# Antibody Fv mutants against an Aureivirga heavy-metal-associated domain-containing protein

The target is a heavy-metal-associated domain-containing protein from Aureivirga: MKIQYFFILIFASLFFSCQSKETKPKETIKTEKQQTGIVQKTYKLDQFKQSCCIKIVDYSLKKIDGLEKIEADVKNQTLSVWYDSSKCDEAKIQEAINKTPYKIVK

The starting Fv, numbered sequentially along each chain: VH: EVKLHQSGAELVNPGASVKISCKAPGYSFRWTFIEWVKQRPGHGLEWIGEIWTGNGKTNYNEKFKDKATFTADTSSNTAYMQLSSLTSDDSAVYYCAKDNMRYWGQGTTVTVSS VL: DIELTQSPSSMYASLGERVTITCKASQDVMIYLNWFQQKPGKSPKTLIYHSDNLQDGVPSRFSGSGSGQDYSLIISSLEFEDMGIYYCLQIYGDPLTFGGGTKLELK

All structures and binding outcomes described here are computed, and none is an experimental measurement.

## The CDR3 loops

VL Y92I, in CDR-L3, weakens the modelled interaction, so the starting design remains the incumbent. The tyrosine only grazes target C52, I56, P101 and Y102, yet the isoleucine mutant cannot be placed reliably on the target. A broad ring may suit this surface better than a branched side chain, though such light contacts explain little.

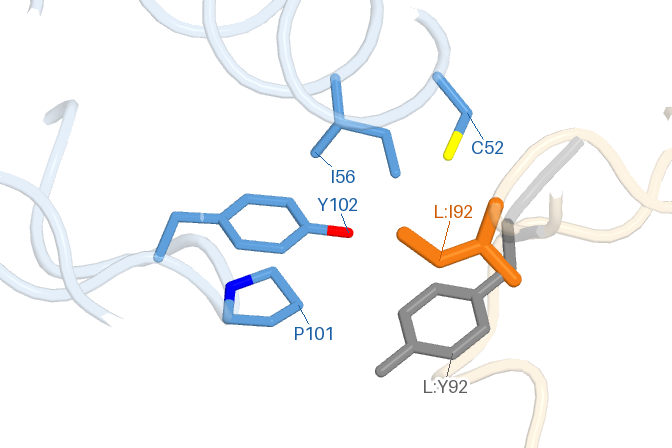
VL Y92I superimposed on the earlier pose, with the old side chain in gray, the new one in orange, and target C52, I56, P101 and Y102 in blue. These views use one predicted model apiece and draw its polar contacts as dashes; a bond that most other predictions lack is treated as absent in the text.

VH N100Q, in CDR-H3, strengthens the modelled interaction, and this mutant becomes the incumbent. Asparagine just reaches target K55 and Y59, whereas glutamine rests against Y59, probably because its extra methylene carries the amide farther. The gain comes even though VH E35 loses its packing with target K55 and VL Y49 its hydrogen bond to target Y59.

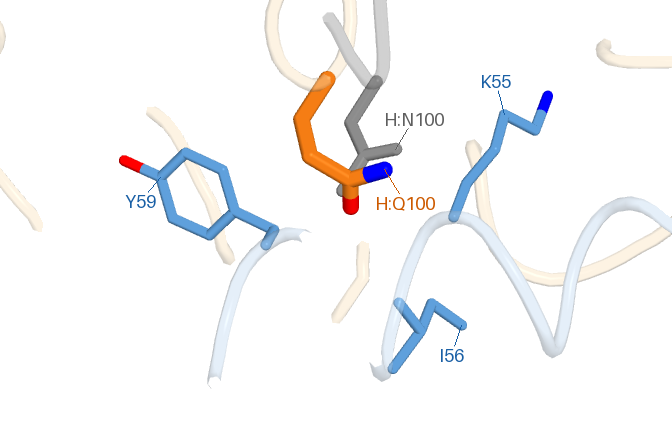
VH N100Q with target K55, I56 and Y59.

## Around target S51, C52 and K55

With VH E50D, in CDR-H2, the modelled interaction gets much stronger, and the mutation is carried forward. Glutamate hydrogen-bonds to target S51 and lies against target K55 in a salt bridge. Aspartate keeps only the salt bridge, but the pose shifts and VH E35 regains close contact with the lysine. The shorter acid may let that lysine settle better among the VH carboxylates.

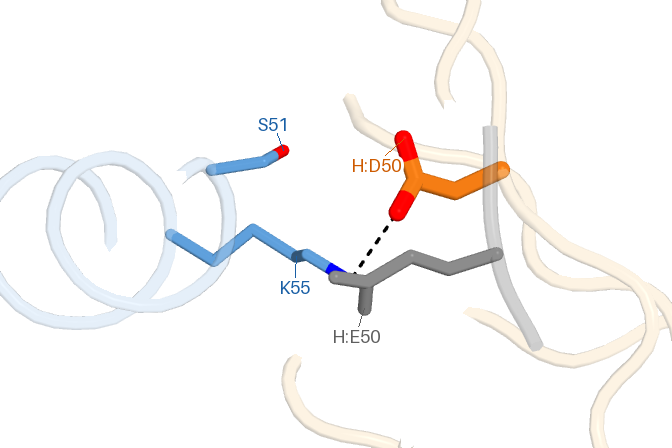
VH E50D with target S51 and K55.

VL L96G, in CDR-L3, gives a weaker modelled interaction and is set aside. Leucine brushes target K55, while glycine makes no lasting contact, and the pose moves. Removing the side chain may loosen the loop or its support at the VH–VL junction.

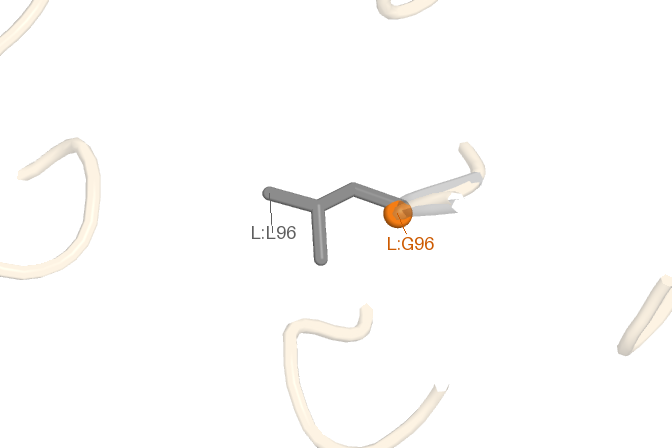
VL L96G with the old binder superimposed on the new pose and no target residue near enough to draw.

VL D94Y, in the same loop, makes the modelled interaction much weaker and is not kept. Aspartate sits against target C52, and tyrosine contacts both S51 and C52. However, VH N59 loses its packing with target S51, as does VH E35 with target K55. The bulky ring seems to gain contact at its neighbours' expense, and the lost negative charge may also matter.

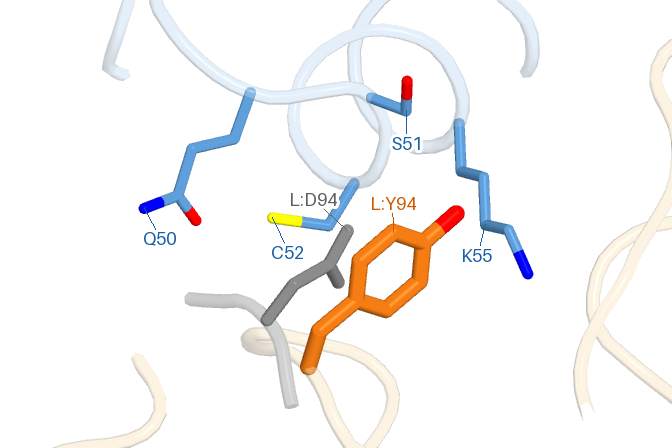
VL D94Y with target Q50, S51, C52 and K55.

## CDR-H3 at target Y59

The VH R102W mutant has a far weaker modelled interaction than the incumbent. Arginine lies against target Y59 and hydrogen-bonds to it, whereas tryptophan only skims it. VH Q100 also loses its packing with that tyrosine, and a restored hydrogen bond from VL Y49 does not compensate.

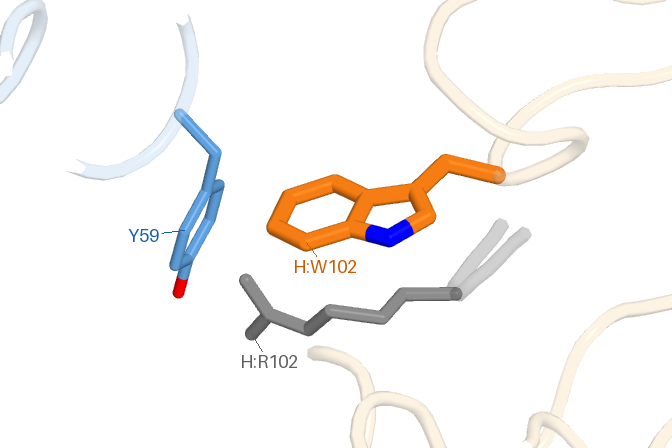
VH R102W with target Y59.

VH R102Y also weakens the modelled interaction greatly, so arginine stays. The new tyrosine gives up the hold on target Y59 and finds no other steady partner. Both aromatic mutants suggest that this site suits a long, flexible, positively charged hydrogen-bond donor better than a rigid ring.

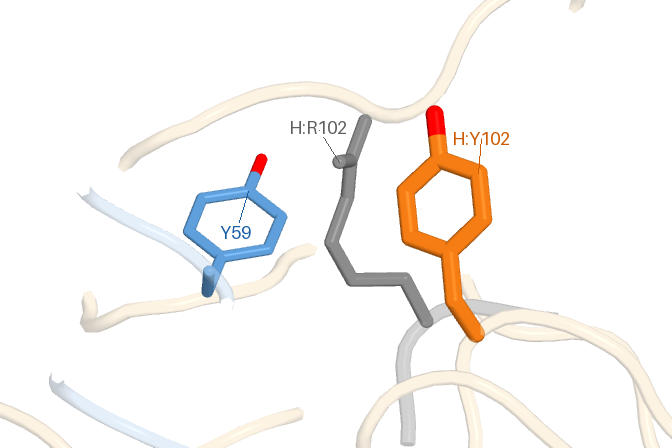
VH R102Y with target Y59.

## From target Q50 along the helix to Y59

VL G93D, in CDR-L3, yields a stronger modelled interaction and a new incumbent. Glycine and aspartate both make only glancing contact with target Q50 and C52, so the contacts do not explain the gain. Aspartate might restrain the loop or complement the lysine-rich target's charge.

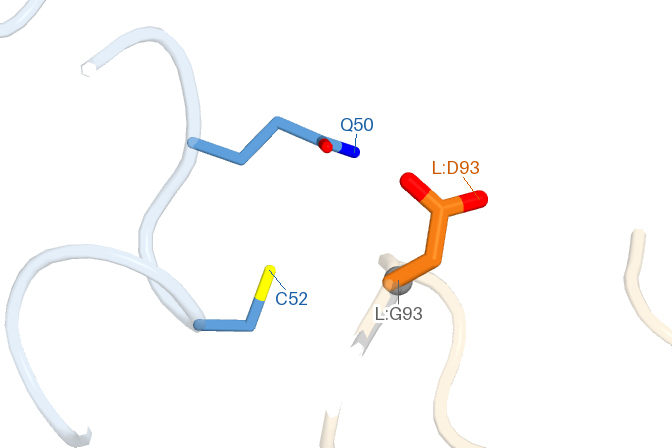
VL G93D with target Q50 and C52.

The reversion VH Q100N leaves the modelled interaction much weaker, and glutamine is retained. In the incumbent, glutamine hydrogen-bonds to the backbone of target K55 and nestles against K55 and Y59. Asparagine only grazes these residues and target I56. VH R102 loses its hydrogen bond to target Y59, although VH W52 gains contact with target I70. As with the forward mutation, reach appears to matter.

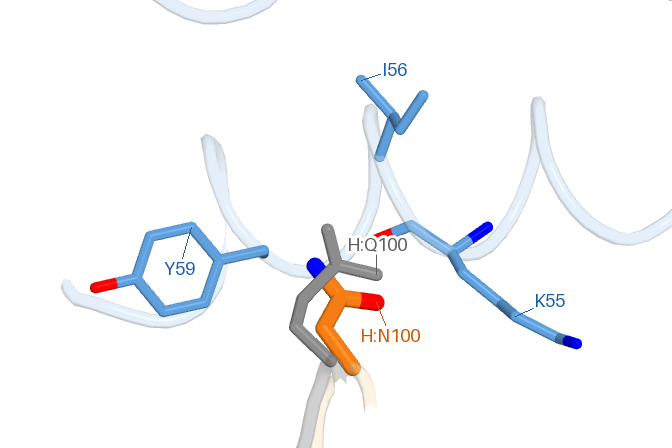
VH Q100N with target K55, I56 and Y59.

VH E35Y, in CDR-H1, sharply weakens the modelled interaction and is discarded. Tyrosine still lies against target K55 but cannot form the glutamate's salt bridge. VH D50 loses a hydrogen bond to target S51, and VH Q100 and VL Y49 lose packing with target K55 and Y59, respectively. New contacts from VH W52 and N59 do not offset this, suggesting that the lysine needs a charged partner here.

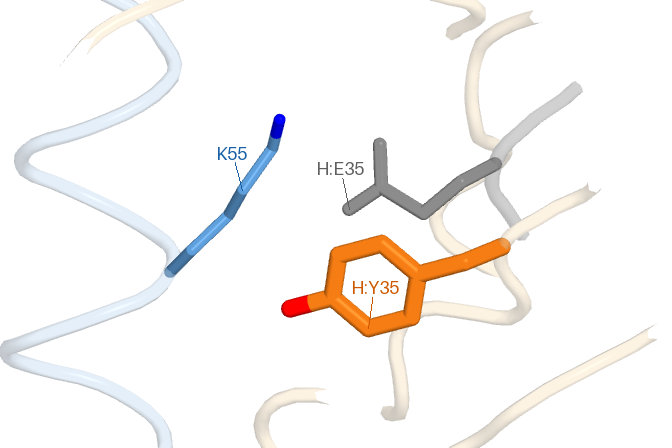
VH E35Y with target K55.

VL D94Y, now made beside VL D93, again gives a much weaker modelled interaction and is dropped. In this incumbent, VL D94 rests against target Q50 and C52, hydrogen-bonds to Q50 through its own backbone, and bonds to the backbone of target S51. The mutant's placement is too uncertain to assign contacts, but both results point to a preference for a small acid.

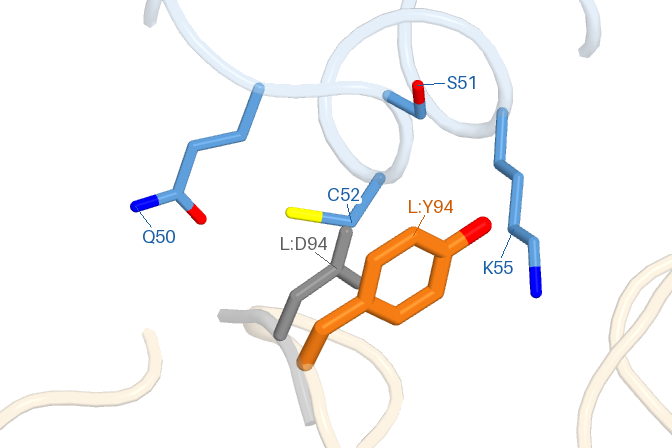
VL D94Y with target Q50, S51, C52 and K55.

## The CDR1 loops and the surroundings of CDR-L3

With VL Y32M, in CDR-L1, the modelled interaction becomes far weaker, and the incumbent stands. Tyrosine spans target I56 and P101, while the methionine mutant has no dependable pose. Aromatic rings stack well on proline, and a flexible chain probably cannot replace that flat face.

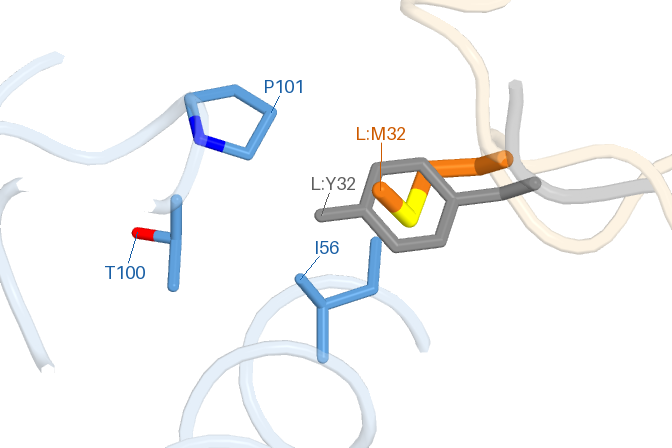
VL Y32M with target I56, T100 and P101.

VH F29S in CDR-H1 and VL I91L in CDR-L3 together strengthen the modelled interaction, and both are kept. Neither residue at VH 29 steadily contacts the target, and both at VL 91 merely brush target C52 and I56. Elsewhere in CDR-H1, VH R30, W31 and F33 gain contact with target E68, I70 and D58, respectively, while in CDR-H3, VH Q100 loses its packing with target K55. CDR-H1 may have resettled, but neither mutation can be credited alone.

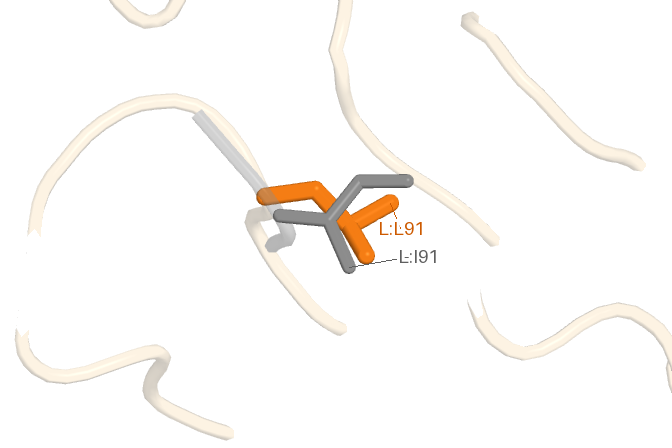
VL I91L, with no target residue near enough to draw.

VL M30G, in CDR-L1, leaves the modelled interaction essentially unchanged and is not adopted. Methionine leans on target P101, and glycine has no steady contact. That packing appears dispensable, perhaps because VL Y32 also covers the proline.

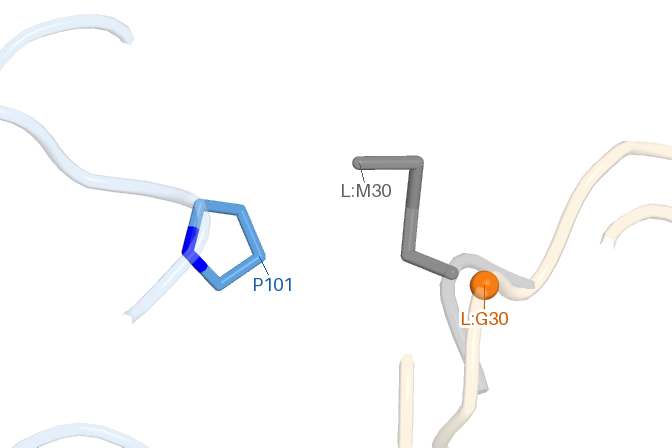
VL M30G with target P101.

For VH N59S in CDR-H2 combined with VL L96P in CDR-L3, the modelled interaction is about as strong as before, and the incumbent remains. Serine replaces asparagine's packing against target S51 with a hydrogen bond. Proline keeps leucine's light touch on target K55 but not on C52. VL D93 gains a hydrogen bond to target Q50 as the VL D94 backbone loses its own. These exchanges may balance, though the separate effects are unknown.

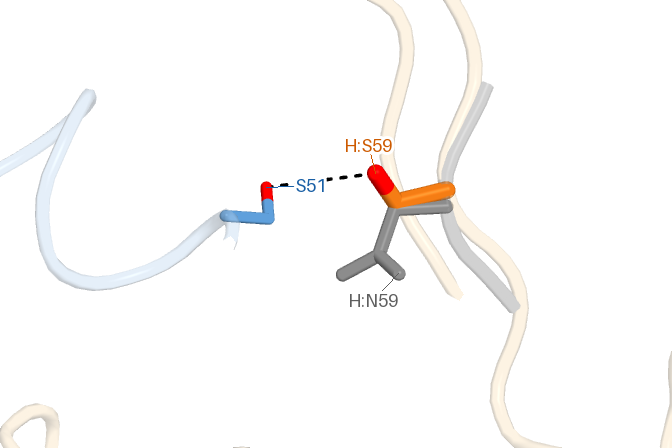
VH N59S with target S51.

## The whole interface

The best design carries VH F29S, E50D and N100Q with VL I91L and G93D. Its interface is confidently predicted, and its modelled interaction is much stronger than that of the starting Fv.

Its sequence: VH: EVKLHQSGAELVNPGASVKISCKAPGYSSRWTFIEWVKQRPGHGLEWIGDIWTGNGKTNYNEKFKDKATFTADTSSNTAYMQLSSLTSDDSAVYYCAKDQMRYWGQGTTVTVSS VL: DIELTQSPSSMYASLGERVTITCKASQDVMIYLNWFQQKPGKSPKTLIYHSDNLQDGVPSRFSGSGSGQDYSLIISSLEFEDMGIYYCLQLYDDPLTFGGGTKLELK

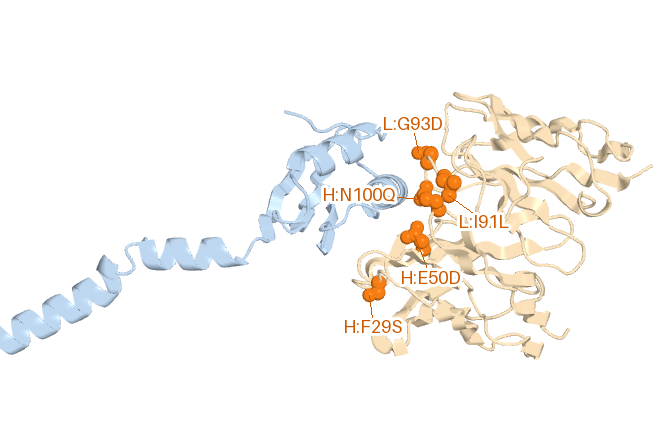
The final complex, with the target in pale blue, the binder in pale orange, and side chains that differ from the start as orange spheres.

The predictions favor acids facing the target's helical lysines: VH E35 and the short VH D50 at target K55. Target Y59 is best met by long polar side chains, VH Q100 and R102. The target's Q50–C52 segment favors a small acid at VL 94, with aspartate preferred to glycine at VL 93. The surface around target I56 and P101 favors the aromatic rings of VL Y32 and Y92. In the final model, VH D99 also pairs with target K62, and VH W31, F33 and W52 cover the helix and neighbouring strand, though no mutant tests these positions.

The predictions argue against aromatic replacements at VH 35, VH 102 and VL 94, a shorter amide at VH 100, loss of the rings at VL 32 and 92, and glycine at VL 96. On this target, they favor matched charge and side-chain length over added bulk.